User: A tryptophan in a loop stands out at the binding site of this target, a DUF6088 family protein from Pseudomonadota. How does an 82-residue minibinder meet it?

Target: MKNISESCFYFIAGHGKGWAFSPSDLAGRFSRQQADNLLSDLTWQGKIRRVARGMYDYPRYSELLQMTLAPDIAEVAAAYARKFGWRIEVSGESALNLLGVSTQV

Starting binder: MITKEERKNETKEERKERERKENQEEYKLFMQIGEWLYEKGKLSDEELKIIMDFFSWLARHNVYNPPELKEALKILSKGMKQ

Modelled complex:
């Protein structure tokens, strides 16, 4: 529907140009299947860009260069951190919570 | 990303090539993140070398989810803490 696609795009745009994200960043508003479909649709429309498997951005445009800028690597790094849980855990482990959860110190 | 219809018509060899390309895109971003963290003083020379050697090796060999991936991601996570 037009409204759900617009709602998704406005959510993305509200984070600002240069924001990078994965379907996991939409989980609070959309099911995973909806998120995958909506991001595919928005990518086809040219409103967002796919930068890698399951990773997108809301690209910046340079008026000076008359071109869309490359992804902001700081934003991409933050998006992967959210996706994979790279933030520090304060439980008894010093290791970060990574894919495949470490049981080591 | 390919469409659902394109995936249905994909040969076995085409699927392997698409998956390889997707893995390489992701590993390239991880190497770029490592370089960026190093430029910001968040990784040591040794940590950067580990990241670059490991992800470039994965890209060349199209290895998925090896046990060493966790350690490489820990290095990136450390750099992200500020």
């Amino acid at each position: 529907m037009k409204n759900i696609s617009e709602s998704c795009f406005y959510f993305i745009a509200g984070h600002g140009k240069g924001w990078a994200f994965s379907p996991s960043d939409l989980a609070g508003r959309f099911s995973r299947q909806q998120a995958d479909n909506l991001l595919s649709d928005l990518t086809w429309q040219g409103k967002i860009r796919r930068v890698a498997r399951g990773m997108y951005d809301y690209p910046r445009y340079s008026e000076l260069l008359q071109m869309t800028l490359a992804p902001d690597i700081a934003e991409v790094a933050a998006a992967y951190a959210r996706k994979f849980g790279w933030r520090i855990e304060v439980s008894g482990e010093s290791a970060l919570n990574l894919l495949g959860v470490s049981t080591q110190v | 990303m390919i469409t659902k219809e394109e995936r249905k018509n994909e040969t076995k060899e085409e699927r392997k090539e698409r998956e390889r390309k997707e893995n390489q895109e992701e590993y390239k971003l991880f190497m770029q993140i490592g370089e960026w963290l190093y430029e910001k003083g968040k990784l040591s020379d040794e940590e950067l070398k580990i990241i670059m050697d490991f992800f470039s090796w994965l890209a060349r060999h199209n290895v998925y989810n090896p046990p060493e991936l966790k350690e490489a991601l820990k290095i990136l996570s450390k750099g992200m803490k500020q």

Expert: The binder's helix 4 rests on that tryptophan, the target's Trp86. Helix 2 runs along the target's Ile73, Ala77, Tyr80 and Phe84, and its glutamates pair with target Arg50 and Arg53. All structures and binding effects here are computed by a model, not measured.

User: The first candidate combines T3L, K74V, L76W and S77M. Binder Thr3 has no steady contact, Lys74 touches target Leu98, and Leu76 and Ser77 touch Trp86. Does it retain less affinity than the start?

Expert: Yes, it is predicted to retain less. The binder shifts, with Val74 reaching target Val101 and Met77 reaching Leu96. Binder positions 76, 77 and 80 all leave Trp86, which may outweigh those gains.

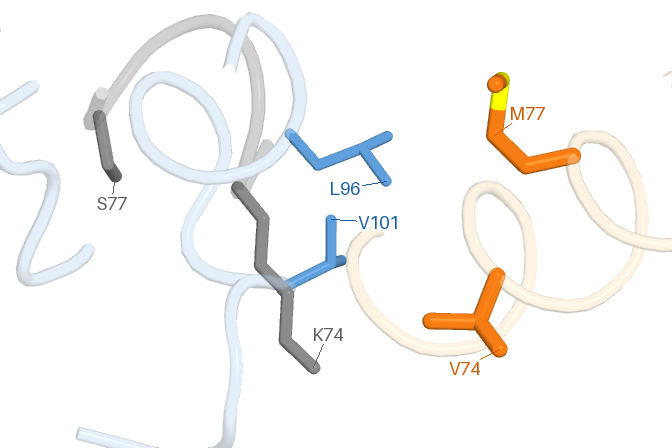
S77M and K74V near target Leu96 and Val101, with old side chains gray, new ones orange and target residues blue. Throughout, dashed lines are the polar contacts of just the one model drawn; the description keeps to bonds found in a majority of the models.

User: Next come I33G, K70N, L76Y and K81E. Binder Ile33 packs against target Ile73, Ala77 and Tyr80, Leu76 against Trp86 and Lys81 against Ile88, while Lys70 has no steady partner. Is this worse at binding?

Expert: Yes, it is predicted to be far worse, with no reliable placement on the target. Glycine removes a central hydrophobic side chain and tends to destabilize helices, though any of the changes could contribute.

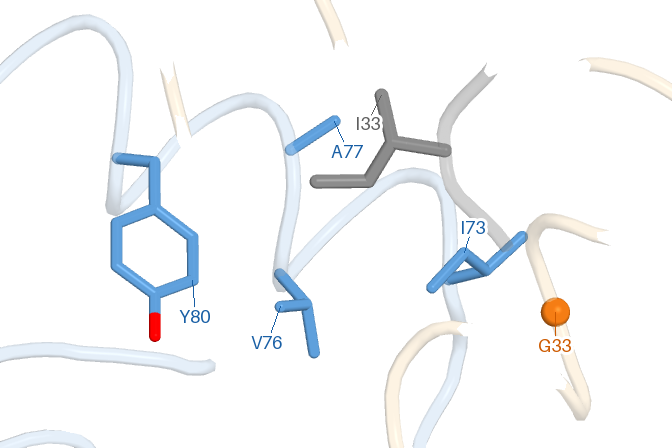
I33G beside target Ile73, Val76, Ala77 and Tyr80.

User: Binder Leu69 has no steady target contact. What happens to binding with L69R?

Expert: It likely goes up, making this the best design so far. Arg69 only grazes target Phe84, but the binder shifts, bringing its Ile33 onto target Val76 and its Leu73 onto Phe84. The benefit may come from that reseating.

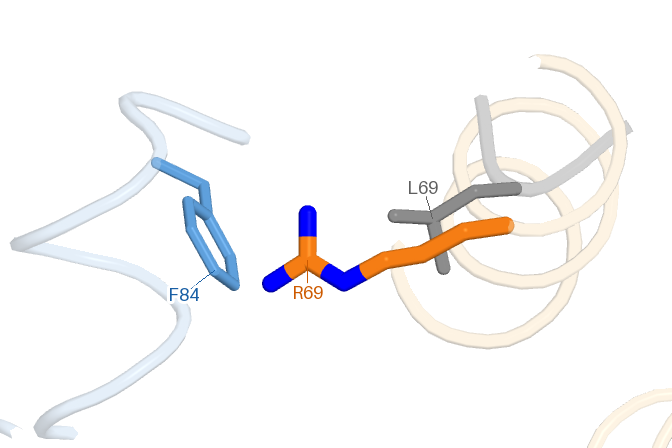
L69R near target Phe84.

User: On that design, take E22D, F30Y, Y64I and S77L. Binder Glu22 pairs with target Arg50, Phe30 packs against Tyr80 and Phe84, Tyr64 against Arg53, and Ser77 against Trp86. Does this candidate retain less affinity?

Expert: Yes, far less is predicted, and the model finds no convincing complex. Aspartate shortens the acid's reach and tyrosine adds a hydroxyl to a hydrophobic contact, but the four effects cannot be separated.

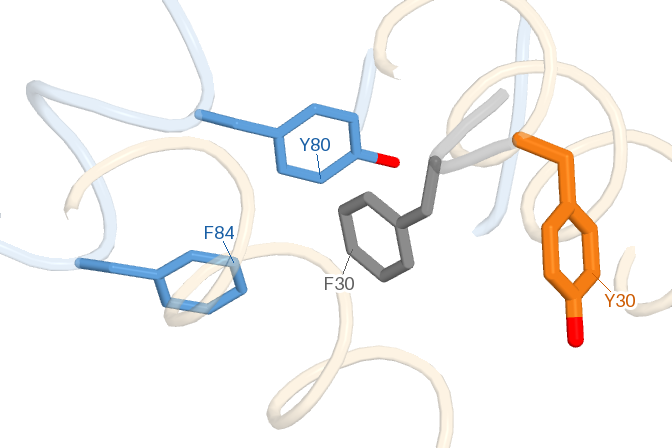
F30Y beside target Tyr80 and Phe84.

User: Binder Glu26 forms a salt bridge with target Arg53, which Tyr64 also touches. Is a candidate with E26Y and Y64E worse at binding?

Expert: Yes, far worse in the prediction. Tyr26 packs against target Arg53 and Tyr80, but Glu64 finds no steady partner, and the shifted binder also loses Glu25's bridge to target Arg50. The acid and the ring apparently cannot trade places.

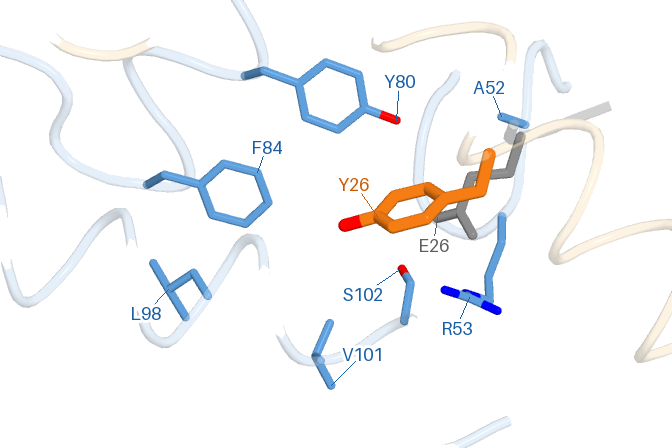
E26Y with target Arg53, Tyr80 and Phe84.

User: Binder Glu25 bridges to target Arg50 and touches Ala52, while Leu73 lies against Phe84 and Trp86. What happens to binding with E25Q and L73S?

Expert: It likely stays put, so neither change is kept. In a shifted pose, Gln25 still touches target Ala52 and hydrogen-bonds to the backbone of Val51, while Ser73 bonds to that of Ala95. These bonds may offset the lost contacts.

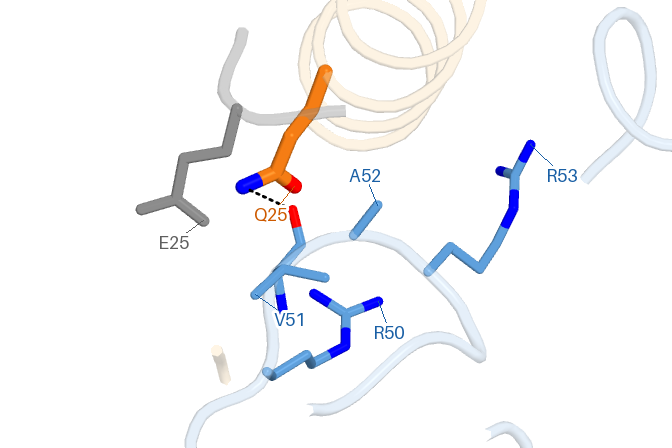
E25Q beside target Arg50, Val51, Ala52 and Arg53.

User: Binder Asn23 hydrogen-bonds to target Arg53, and Gln32 touches Ile73. Does a candidate with N23Q and Q32Y retain less affinity?

Expert: Yes, it is expected to retain far less. Tyr32 still touches target Ile73, but Gln23 merely brushes Arg53. The binder moves, its Tyr64 leaving target Arg53 and its Ile33 leaving Val76. Either larger side chain might disturb the fit.

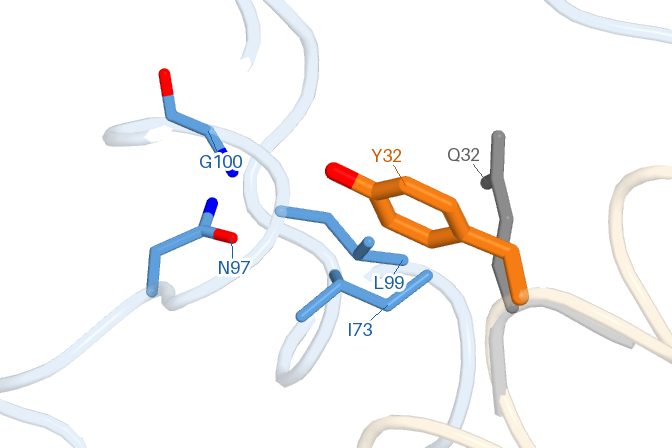
Q32Y near target Ile73, Asn97 and Leu99.

User: Binder Ile33 now nestles among target Ile73, Val76, Ala77 and Tyr80. Is I33L worse at binding?

Expert: Yes, it is predicted to be far worse, with no dependable pose. Leucine matches isoleucine in size and is similarly hydrophobic, but branches farther from the backbone. Since this change comes alone, it suggests that shape matters closely here.

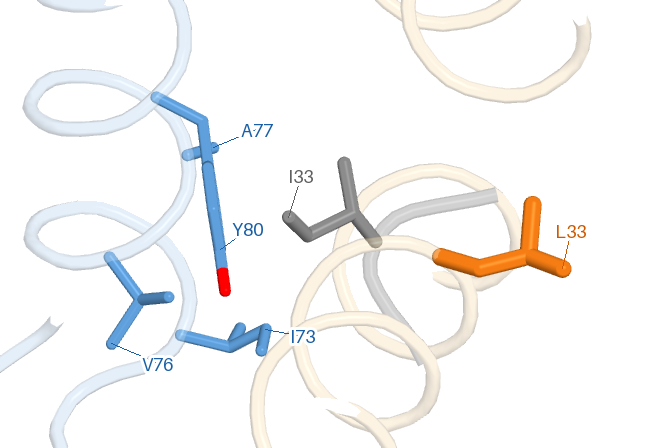
I33L among target Ile73, Val76, Ala77 and Tyr80.

User: Binder Phe30 packs against target Tyr80 and Phe84, and Gln82 has no steady contact. What happens to binding with F30Q and Q82M?

Expert: It likely drops sharply, and the model cannot place the binder confidently. The likelier cause is F30Q, which offers a polar amide to two aromatic rings, though it is not tested alone.

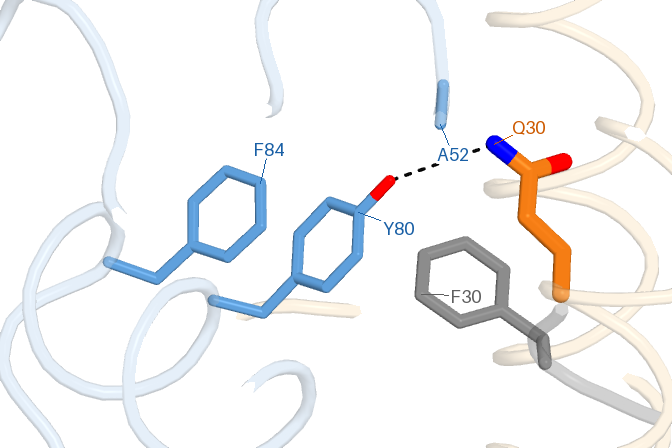
F30Q near target Tyr80 and Phe84.

User: Consider E19R, N23R, L29F and W36Q. Binder Glu19 has no steady partner, Asn23 bonds to target Arg53, Leu29 touches Val51 and Tyr80, and Trp36 covers Ile73, Ala74 and Ala77. Does this candidate retain less affinity?

Expert: Yes, far less is predicted, and no trustworthy pose emerges. Positive charge near target Arg53, extra bulk at binder position 29 and the loss of the tryptophan ring are all plausible causes.

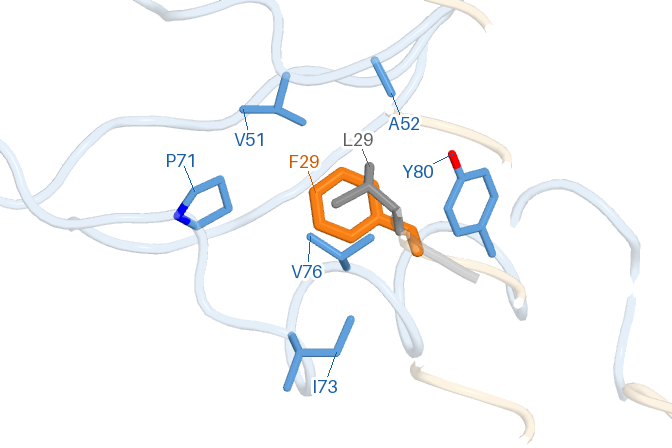
L29F near target Val51, Val76 and Tyr80.

User: Now E25Q comes with P66S. Binder Glu25 contacts target Arg50 and Ala52, while Pro66, in a loop, has no steady contact. Is this worse at binding?

Expert: No, it is predicted to be far better, and it becomes the best design so far. Gln25 keeps target Ala52 without the salt bridge, Ser66 finds no steady partner, and binder Leu73 leaves target Phe84 and Trp86. The contacts do not explain the gain. Replacing proline might relax the loop, but neither change is isolated.

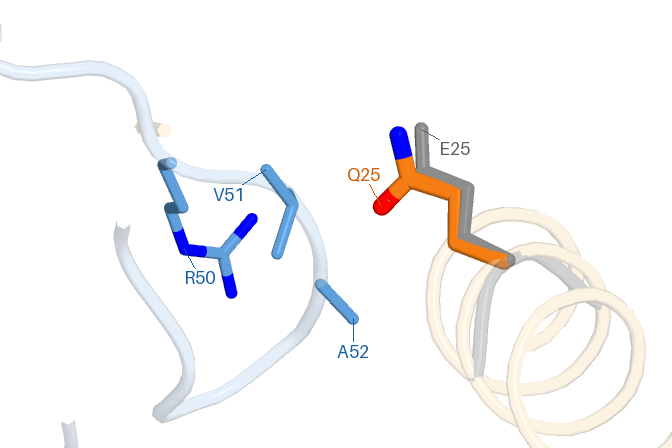
E25Q beside target Arg50, Val51 and Ala52.

User: In this new design, binder Lys81 touches target Ile88. What happens to binding with K81Q?

Expert: It likely stays put, and the change is set aside. Gln81 packs against target Arg87 and hydrogen-bonds to its backbone, apparently an even trade for the old contact.

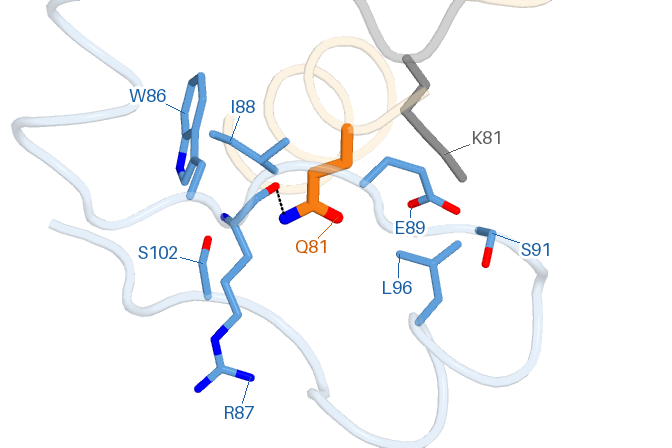
K81Q beside target Trp86, Arg87 and Ile88.

User: Binder Met80 rests on target Ala77 and Trp86. Does the M80I candidate retain less affinity?

Expert: No, it is predicted to retain about the same, so methionine stays. Ile80 keeps both contacts, and binder Leu73 and Lys81 now touch target Trp86. This spot seems to accept either hydrophobic shape.

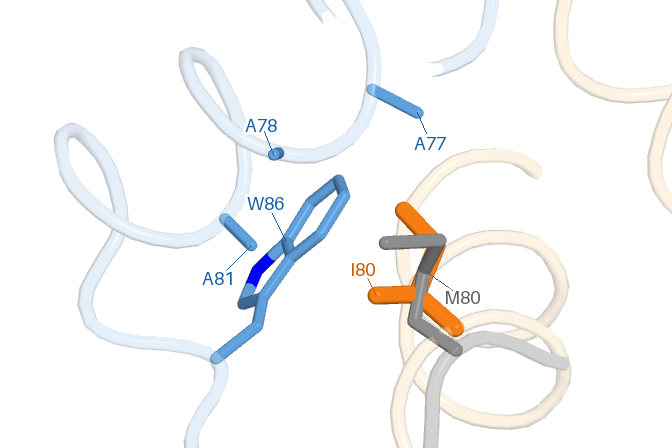
M80I near target Ala77 and Trp86.

User: Binder Leu29 touches target Val51 and Tyr80, and Ile33 touches Ile73, Ala77 and Tyr80. Is a candidate with L29I and I33E worse at binding?

Expert: Yes, it is predicted to be far worse, without a credible pose. Burying glutamate in a hydrophobic patch is probably costly, and the altered branching at binder position 29 may add to that.

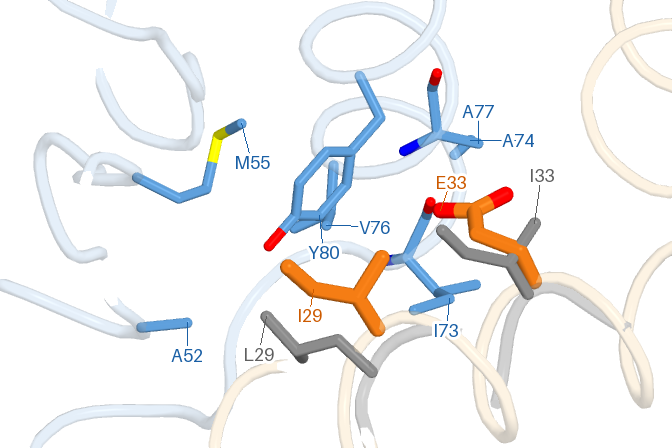
L29I and I33E near target Ile73, Val76, Ala77 and Tyr80.

User: Take M1N, Y27F, S77K and K81Q. Binder Met1 touches target Ser40 and Thr43, Ser77 touches Trp86 and Lys81 touches Ile88, while Tyr27 has no steady partner. What happens to binding?

Expert: It likely goes up, and all four enter the best design so far. Asn1 and Phe27 make no steady contact. Lys77 lies against target Trp86, binder Leu73 returns to that ring, and Gln81 bonds to the backbone of target Arg87. Lysine's long chain may suit the ring. K81Q alone makes little difference, so the gain presumably needs at least one of the others.

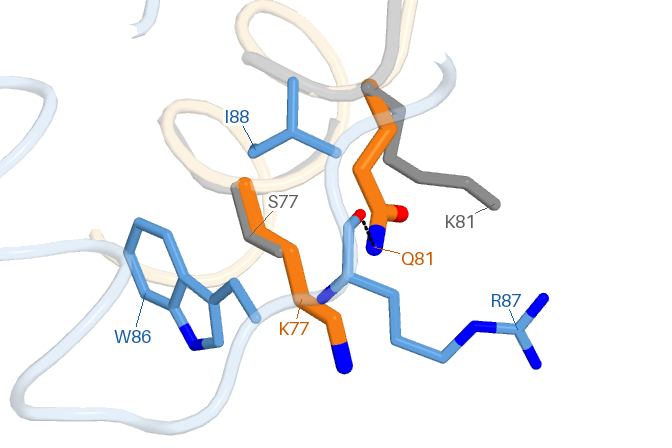
K81Q and S77K beside target Trp86, Arg87 and Ile88.

User: From there, binder Tyr64 packs against target Arg53, and Leu73 against Trp86. Does a candidate with Y64I and L73E retain less affinity?

Expert: Yes, far less is predicted. Neither new residue holds a steady contact, and binder Gln81 loses its bond to target Arg87. An aromatic ring can stack on arginine as isoleucine cannot, and glutamate is a poor partner for tryptophan's face, so both may contribute.

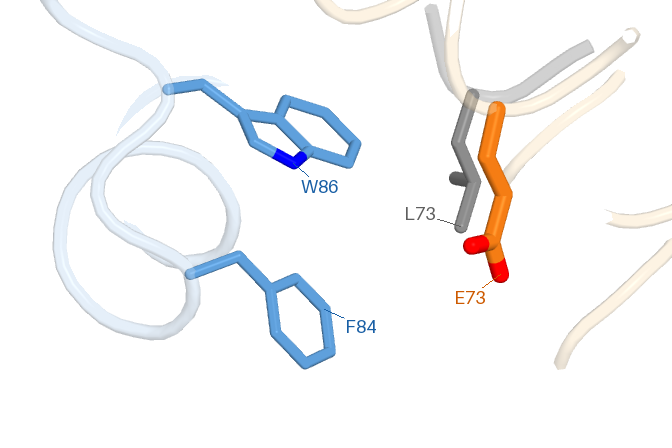
L73E near target Phe84 and Trp86.

User: Binder Glu26 still forms its salt bridge with target Arg53. Is E26T worse at binding?

Expert: Yes, far worse by prediction. Thr26 hydrogen-bonds to the backbone of target Arg53, but the binder shifts and its Glu22 also loses a bridge to that arginine. Binder Arg7 ends up near the like charge of target Arg50. Glutamate's charge and reach seem to hold this end in position.

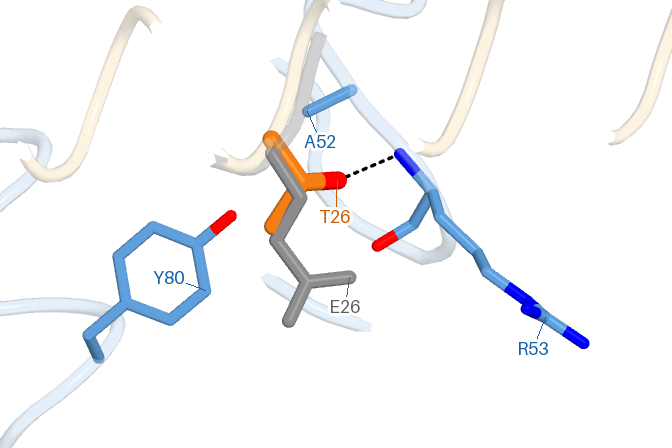
E26T near target Ala52, Arg53 and Tyr80.

User: Binder Asn1 has no steady contact, and Glu26 pairs with target Arg53. What happens to binding with N1Q and E26R?

Expert: It likely falls steeply, with no reliable complex. Arg26 would face another positive charge at target Arg53. Repulsion is a reasonable guess, though tyrosine and threonine here suggest that losing the acid is already costly.

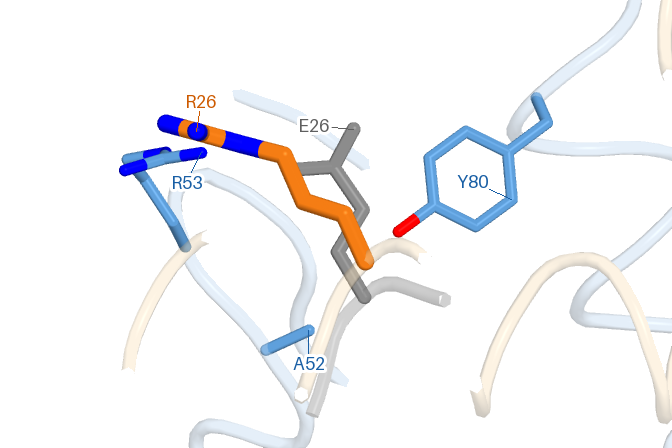
E26R near target Ala52, Arg53 and Tyr80.

User: Which design is best overall?

Expert: The one carrying M1N, E25Q, Y27F, P66S, L69R, S77K and K81Q. It is predicted to bind far better than the start, with a confidently modelled interface.

Final binder: NITKEERKNETKEERKERERKENQQEFKLFMQIGEWLYEKGKLSDEELKIIMDFFSWLARHNVYNSPERKEALKILKKGMQQ

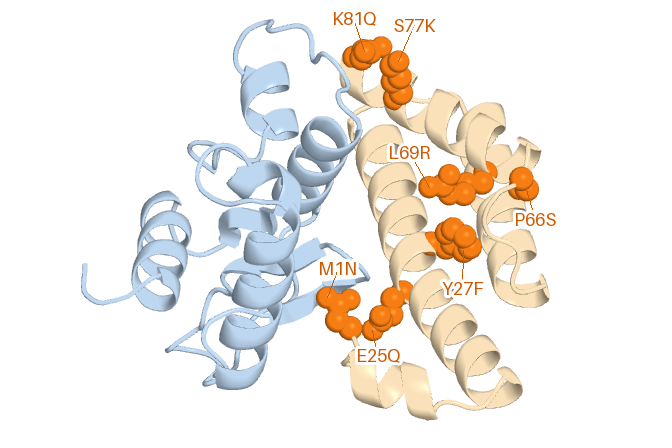
The final complex, with the target pale blue, the binder pale orange and side chains that differ from the start as orange spheres.

User: So what does this target want from a binder?

Expert: The predictions favor a closely fitted hydrophobic face on helix 2. Binder Ile33 sits among target Ile73, Val76 and Ala77, where even leucine fares badly. It is flanked by binder Leu29, Phe30 and Trp36, whose replacements also fare badly, though always alongside other changes.

At target Arg53, they favor an acid at binder position 26, supported by Glu22, Asn23 and the ring of Tyr64. Binder position 25 can be a neutral glutamine, despite losing its bridge to target Arg50.

Around target Trp86 there seems to be more freedom. Binder Leu73, Leu76, Lys77 and Met80 supply aliphatic packing, and isoleucine also serves at position 80. Binder Arg69 helps despite little direct contact.

The predictions argue against reshaping binder Ile33, removing or reversing the charge of Glu26, and putting polar or charged groups in the middle of helix 2's hydrophobic face.